# Sequence edits to a minibinder against a Thalassomonas STAS domain-containing protein

The surface under study is a largely helical face of a STAS domain-containing protein from Thalassomonas, together with a short adjoining loop. It mixes hydrophobic side chains with polar and positively charged ones. The binder is a 64-residue miniprotein.

Target sequence: MAANFEYQVKIVRDCLYAVFKGKAGIADIKRSYQSLFDMADRHKITRVFKDCRELELACSSFELLQLMKQLRQDFKRFKIARLVSMQGHREMLIQQIAAKKNLALENFYCTKTAELWLASGLAKF

Starting binder sequence: MEAELRAAARRLLDELNRGDADRLGEVASRLPPPFFPSAEDLRDPEAVRRSVEENREFLEDWLA

Predicted structure:
């Protein structure tokens, strides 16, 4: 059986932690962000940790770019750390988009580094 | 790697502007994965054109 997309979410202090696994199409990714943002809003949380090391994206980089555009107002309200295994062309492009749009979204290879970055509080708005 | 990405994006925009969907699809087929995850995604040139068109503003801004 092909791996099904799934994710698990928990709240620890002032951070929403999510672990993503399996193969995800663009609709899966969109629903997951909407769910994460809704949950964070309900708990008045603005810091999100996404563990993407076991996530396999089955969508184009252009579909991801369009999704970030569609959800831009939500992305502006959150600080998002993405833990990845390797930063390939897609991850590099997404991070450059976030930087260009002044979004607090960054890729990390290490949990501790990502958590330290999330704990730093100096986002400009 | 970034230089390769920028060159690929510039070529995609050039072909989009020329309006030749077949050539745009040809250029897209040479991009590094994972711009398009599979050969099946590349078999519909109009879907490829639409994807690039929907992201034109970002690509132009990124390359500026």

On the target, the site comprises the loop from L57 to S60, a helical stretch bearing S61, F62, L65, Q66 and K69, and another bearing H89, R90, M92, L93, Q96, I97, K100 and K101.

All structures and outcomes here come from computation, and none from a laboratory measurement. Each variant is made by editing the current lead, the best binder so far, and is compared with it. The first lead is the starting design, which the model cannot place on the target with confidence.

## A to D at position 3, F to Y at 36, D to E at 61

When these edits are introduced into the current lead, predicted binding declines. They add an acid to the binder's first helix, a hydroxyl to a loop aromatic and length to an acid in the fourth helix. Neither design has a reliable pose, so contacts cannot explain the decline.

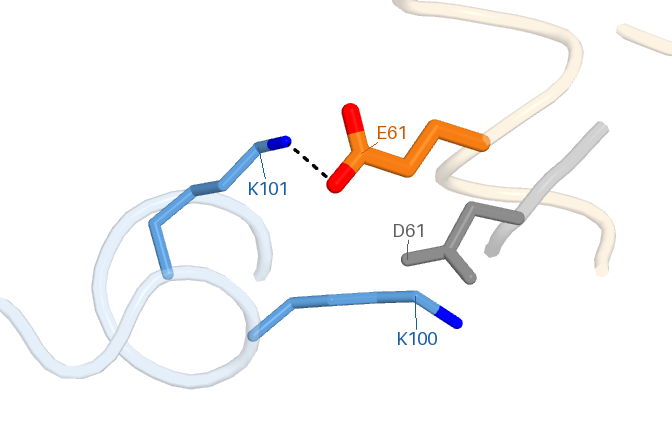
D to E at binder position 61 near target K100 and K101, with the old side chain in gray, the new one in orange and target residues in blue. The close-ups each come from a single predicted structure, whose polar contacts are dashed; the discussion ignores those that don't recur across predictions.

## P to T at position 34, P to I at 37, N to E at 55

Predicted affinity for this variant goes down. Replacing two prolines may loosen the binder's loop, while the third edit adds negative charge to the fourth helix. The placement remains uncertain, and the starting design stays the lead.

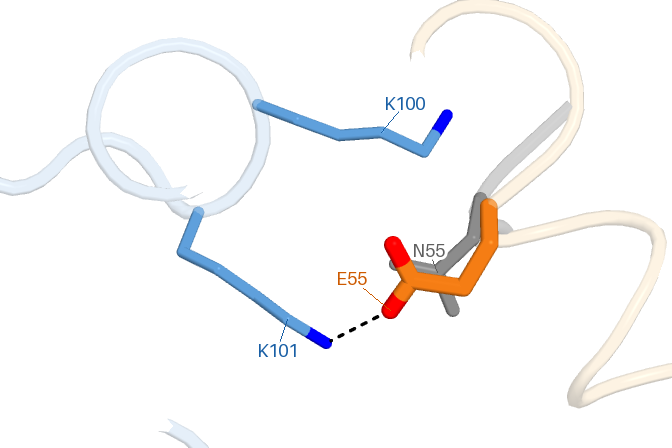
N to E at binder position 55 with target K100 and K101, the old binder overlaid on the new pose.

## F to Y at position 36, F to D at 58

By the model's reckoning, this variant is a stronger binder than the current lead, and a defined pose emerges. Binder Y36 rests against target F62, and binder D58 forms salt bridges with target K69 and K101. An acid plausibly suits these lysines better than a phenyl ring does. The tyrosine also appeared in the first variant, with different partners and no gain, but neither edit is tested alone here. Both are carried forward.

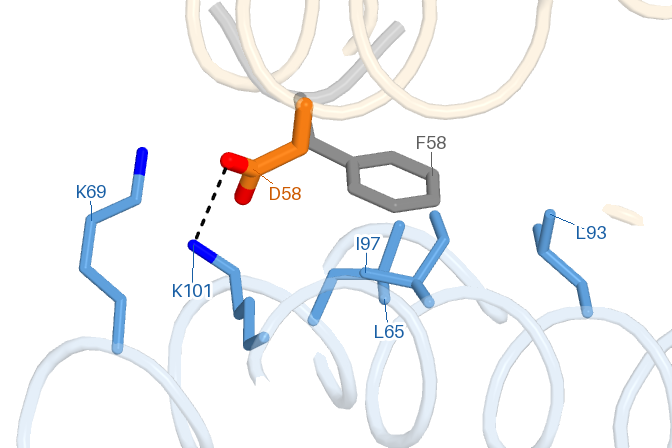
F to D at binder position 58 with target L65, K69, L93, I97 and K101.

## S to I at position 51, W to F at 62

With these edits in the current lead, modelled binding weakens and the pose becomes uncertain. In the lead, binder S51 lies against target F62, and binder W62 covers target L93, Q96 and I97. Isoleucine may crowd the first site, or the smaller phenyl ring may cover the second less fully. Neither edit is kept.

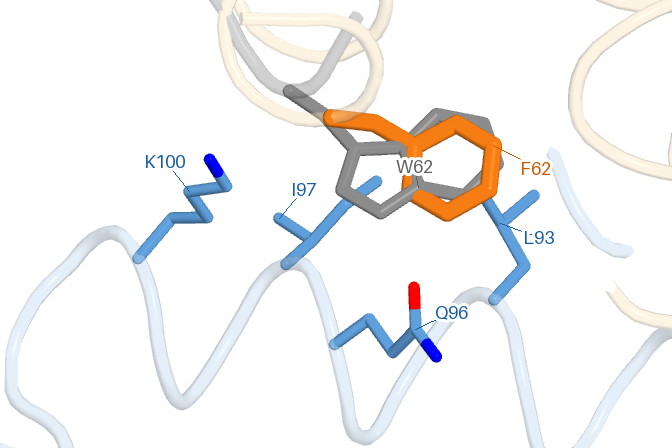
W to F at binder position 62 with target L93, Q96, I97 and K100.

## L to I at position 5, P to E at 33, P to V at 34

Predicted affinity for this variant rises sharply. Binder I5 meets target H89, M92 and L93, as the leucine did, and E33 only grazes H89, like the proline before it. At position 34, a backbone hydrogen bond to target S61 gives way to valine packing against H89.

Elsewhere, binder E2 gains contact with target Q96, E4 hydrogen-bonds to H89 and F35 settles against S61, while binder P32 leaves H89. These shifts suggest that the loop and first helix seat better together, though no single edit can be credited. All three enter the lead.

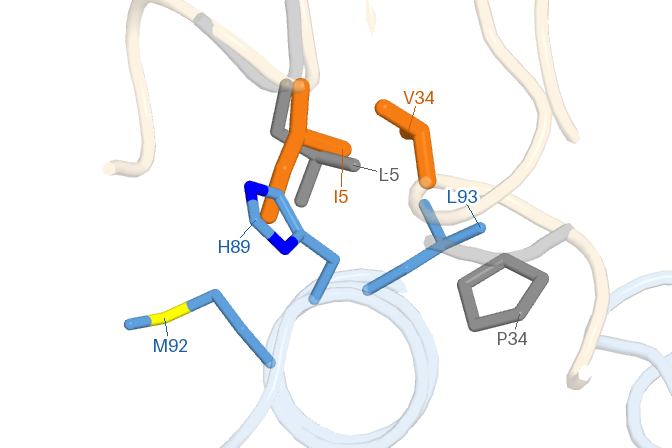
L to I at binder position 5 and P to V at 34, with target H89, M92 and L93.

## M to K at position 1, R to Y at 6

The model rates this variant a much weaker binder than the current lead and finds no dependable pose. Binder M1 had packed against target H89 and M92, whereas R6 only brushed Q96. A charged lysine may be a poor substitute on that partly hydrophobic patch, but the tyrosine could also contribute. The lead is unchanged.

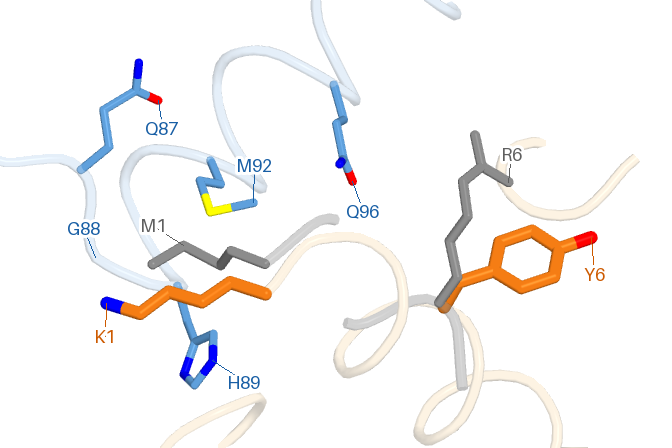
M to K at binder position 1 and R to Y at 6, with target Q87, G88, H89, M92 and Q96.

## M to S at position 1, N to L at 55

When this pair is introduced, predicted binding falls steeply and the placement is no longer reliable. Serine offers little of the surface that binder M1 presented to target H89 and M92. Binder N55 had nestled against target F62, L65 and Q66, with a hydrogen bond to Q66 that a leucine side chain cannot make. Either loss could matter, and both edits are dropped.

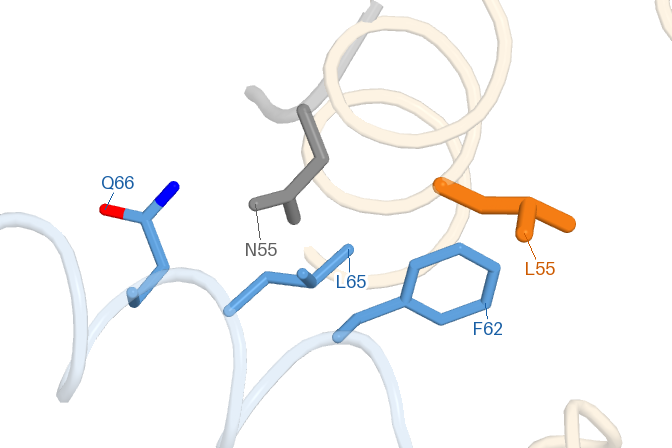
N to L at binder position 55 with target F62, L65 and Q66, the variant overlaid on the earlier design's pose.

## V to Q at position 34, N to R at 55

Computed affinity for this variant drops substantially, leaving no trustworthy pose. Glutamine replaces the compact valine that sat against target H89. Arginine can donate hydrogen bonds, but it may be too long for the niche that binder N55 filled, and it brings positive charge near target K69. The effects cannot be separated, and the lead stands.

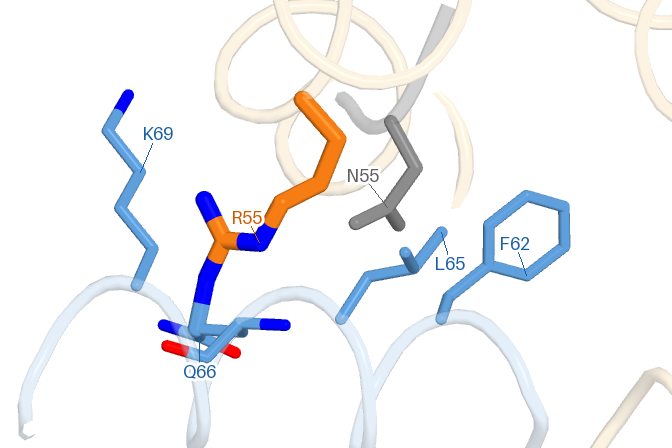
N to R at binder position 55 with target F62, L65, Q66 and K69.

## Y to L at position 36

By the model's estimate, this variant binds far more weakly than the current lead. Binder Y36 packed against target S60 and F62, but leucine only skims S60. Binder F35 loses its backbone hydrogen bond and packing with target S61, and P37 leaves target A58.

A new backbone hydrogen bond from binder V34 to S61 and packing of binder L59 against F62 do not compensate. The aromatic side chain appears to position the surrounding loop, and the tyrosine is retained.

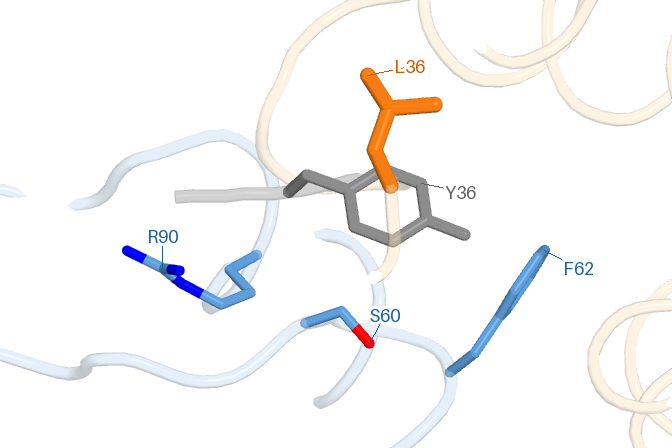
Y to L at binder position 36 with target S60, F62 and R90.

## R to S at position 6, Y to V at 36, D to E at 61

Introducing these edits greatly reduces modelled binding, and the pose becomes doubtful. Valine removes the ring that lay against target S60 and F62. Binder R6 had only a marginal contact with target Q96, and D61 bonded to target K100 through the backbone. Loss of the ring is a plausible cause, although this variant does not isolate it. None of the edits is kept.

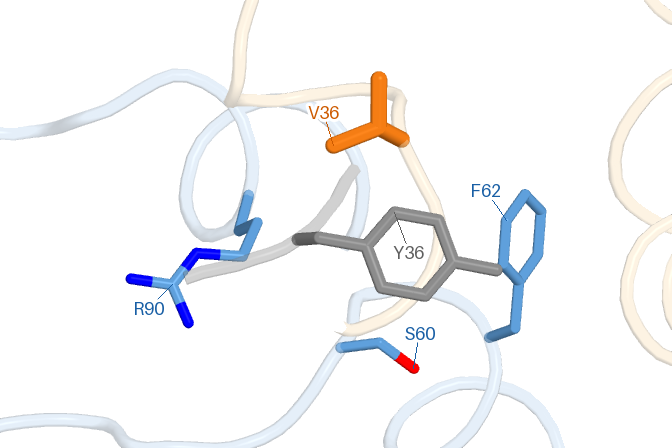
Y to V at binder position 36 with target S60, F62 and R90, the variant overlaid on the earlier design's pose.

## Y to V at position 36

Predicted affinity for this variant goes down sharply. Like leucine, valine makes only glancing contact with target S60. Binder F35 again loses its hold on target S61 and P37 its contact with A58, while binder L59 meets target F62.

This edit alone is thus enough for a large decline. Both aliphatic replacements disturb the same contacts, suggesting that hydrophobicity cannot replace the tyrosine's reach and flat shape. Y36 stays.

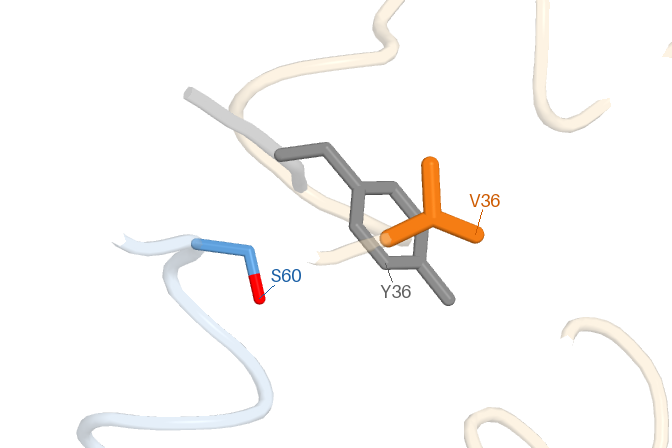
Y to V at binder position 36 with target S60, the old binder overlaid on the new pose.

## F to H at position 35

The model judges this variant a far weaker binder than the current lead and cannot place it confidently. Binder F35 had packed against target S61, F62 and L93 and shared a backbone hydrogen bond with S61. Histidine keeps a ring, but a smaller and more polar one, which probably suits these hydrophobic neighbors poorly. The phenylalanine is retained.

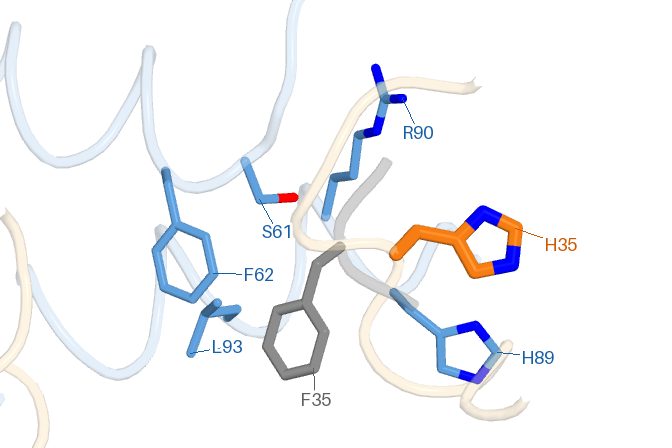
F to H at binder position 35 with target S61, F62, H89, R90 and L93.

## E to N at position 2, E to N at 4, W to Q at 62

When these edits enter the current lead, predicted binding declines steeply and no reliable pose remains. Binder E2 and E4 had hydrogen-bonded to target Q96 and H89, respectively, and the shorter asparagines may not reach. Binder W62 had covered target L93, Q96 and I97 and hydrogen-bonded to Q96. Glutamine keeps the capacity for hydrogen bonding but lacks the broad hydrophobic face. The cause is unresolved, and all three edits are discarded.

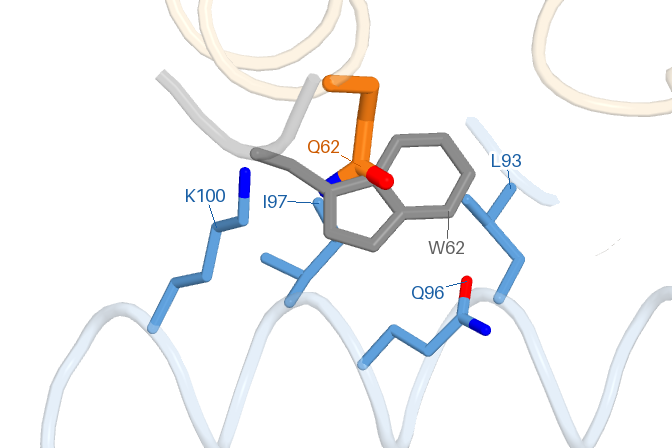
W to Q at binder position 62 with target L93, Q96, I97 and K100.

## L to V at position 59, D to W at 61

Modelled affinity for this variant falls a long way, and its placement is uncertain. Binder L59 had only lightly touched target F62, L65 and I97, and D61 made a backbone hydrogen bond to target K100. These contacts explain little. Valine may destabilize the helix, or tryptophan may remove a useful charge near the target's lysines. The lead is unchanged.

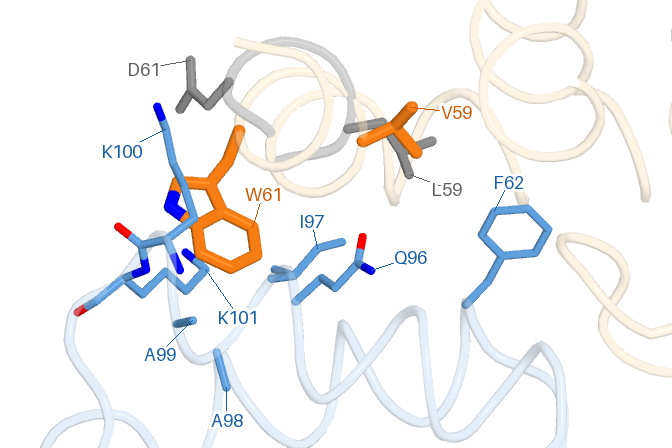
D to W at binder position 61 and L to V at 59, with target F62 and Q96 through K101, the variant overlaid on the earlier design's pose.

## L to R at position 31

According to the model, this variant is a stronger binder than the current lead. Binder L31 had no consistent target contact, whereas arginine hydrogen-bonds to target H89, and binder E33 now packs against that histidine.

The gain comes despite losing the hydrogen bond from binder E4 to H89, the packing of F35 against target S61 and the backbone bond from D61 to target K100. A long polar side chain seems to put an idle loop position to use. The edit is carried forward.

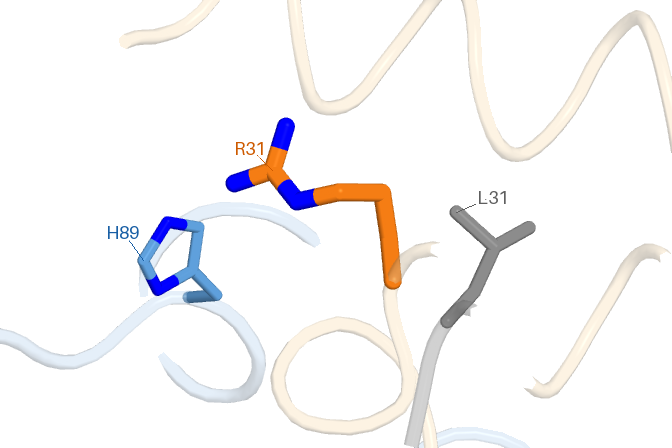
L to R at binder position 31 with target H89.

## F to M at position 35, Y to R at 36

With this pair in the current lead, predicted binding drops heavily and the model no longer settles on a pose. Binder F35 and Y36 both packed against target F62, with F35 also bonded to the backbone of S61 and Y36 resting on S60. Flexible methionine and charged arginine replace both rings, and the arginine may also be repelled by target R90. The result agrees with the earlier single edits at these positions, and neither edit is kept.

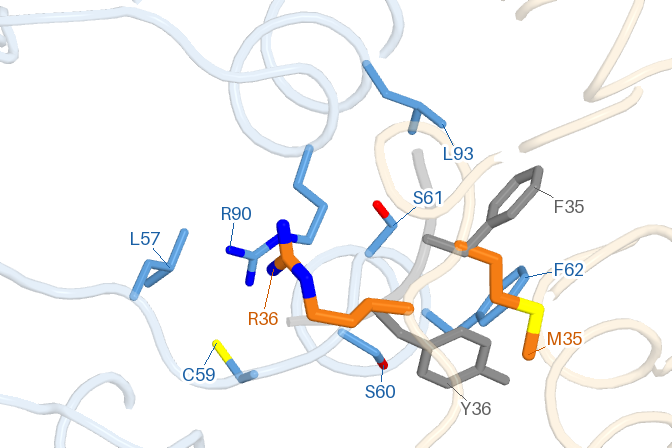
Y to R at binder position 36 and F to M at 35, with target L57, C59, S60, S61, F62, R90 and L93, the variant overlaid on the earlier design's pose.

## The final design and the target's preferences

The best design overall is the variant with L to R at position 31. It also carries I5, E33, V34, Y36 and D58 from earlier leads. Its predicted binding is far stronger than that of the starting design, and its interface is modelled with confidence.

Final binder sequence: MEAEIRAAARRLLDELNRGDADRLGEVASRRPEVFYPSAEDLRDPEAVRRSVEENREDLEDWLA

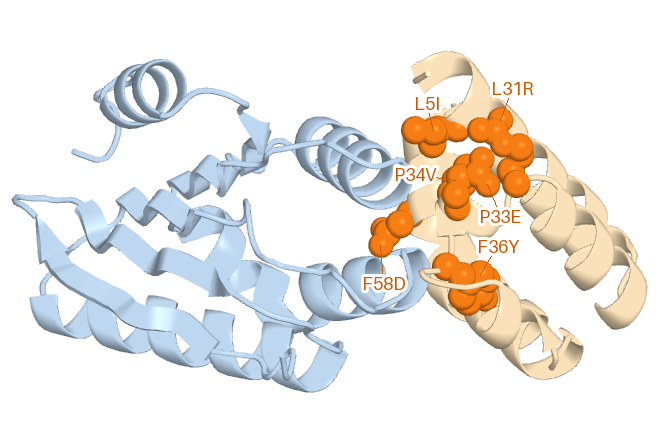
The final complex, with the target in pale blue, the binder in pale orange and side chains that differ from the start as orange spheres.

The predictions most clearly favor an aromatic pair, F35 and Y36, in the binder's loop. Both rings meet target F62, while the backbone of V34 and F35 bonds to target S61 and binder P37 lies against target A58, C59 and R90. Around target H89, they favor a long hydrogen-bond donor at position 31, the choice isolated by a single edit, accompanied by packing from binder E33 and V34. Hydrophobic M1 and I5 extend that coverage to target M92, with I5 also reaching L93.

Support for the fourth helix comes from combined edits and is less specific. There the predictions favor a compact amide at position 55 for target Q66, an acid at 58 for target K101 and a large aromatic at 62 over target L93, Q96 and I97. Binder S51 and V52 complete the packing around target F62.

The clearest things to avoid, by these predictions, are histidine at binder position 35 and aliphatic side chains at 36. Replacing M1, N55 or W62 also warrants caution, since every variant that does so has weaker predicted binding, although always in company with other edits.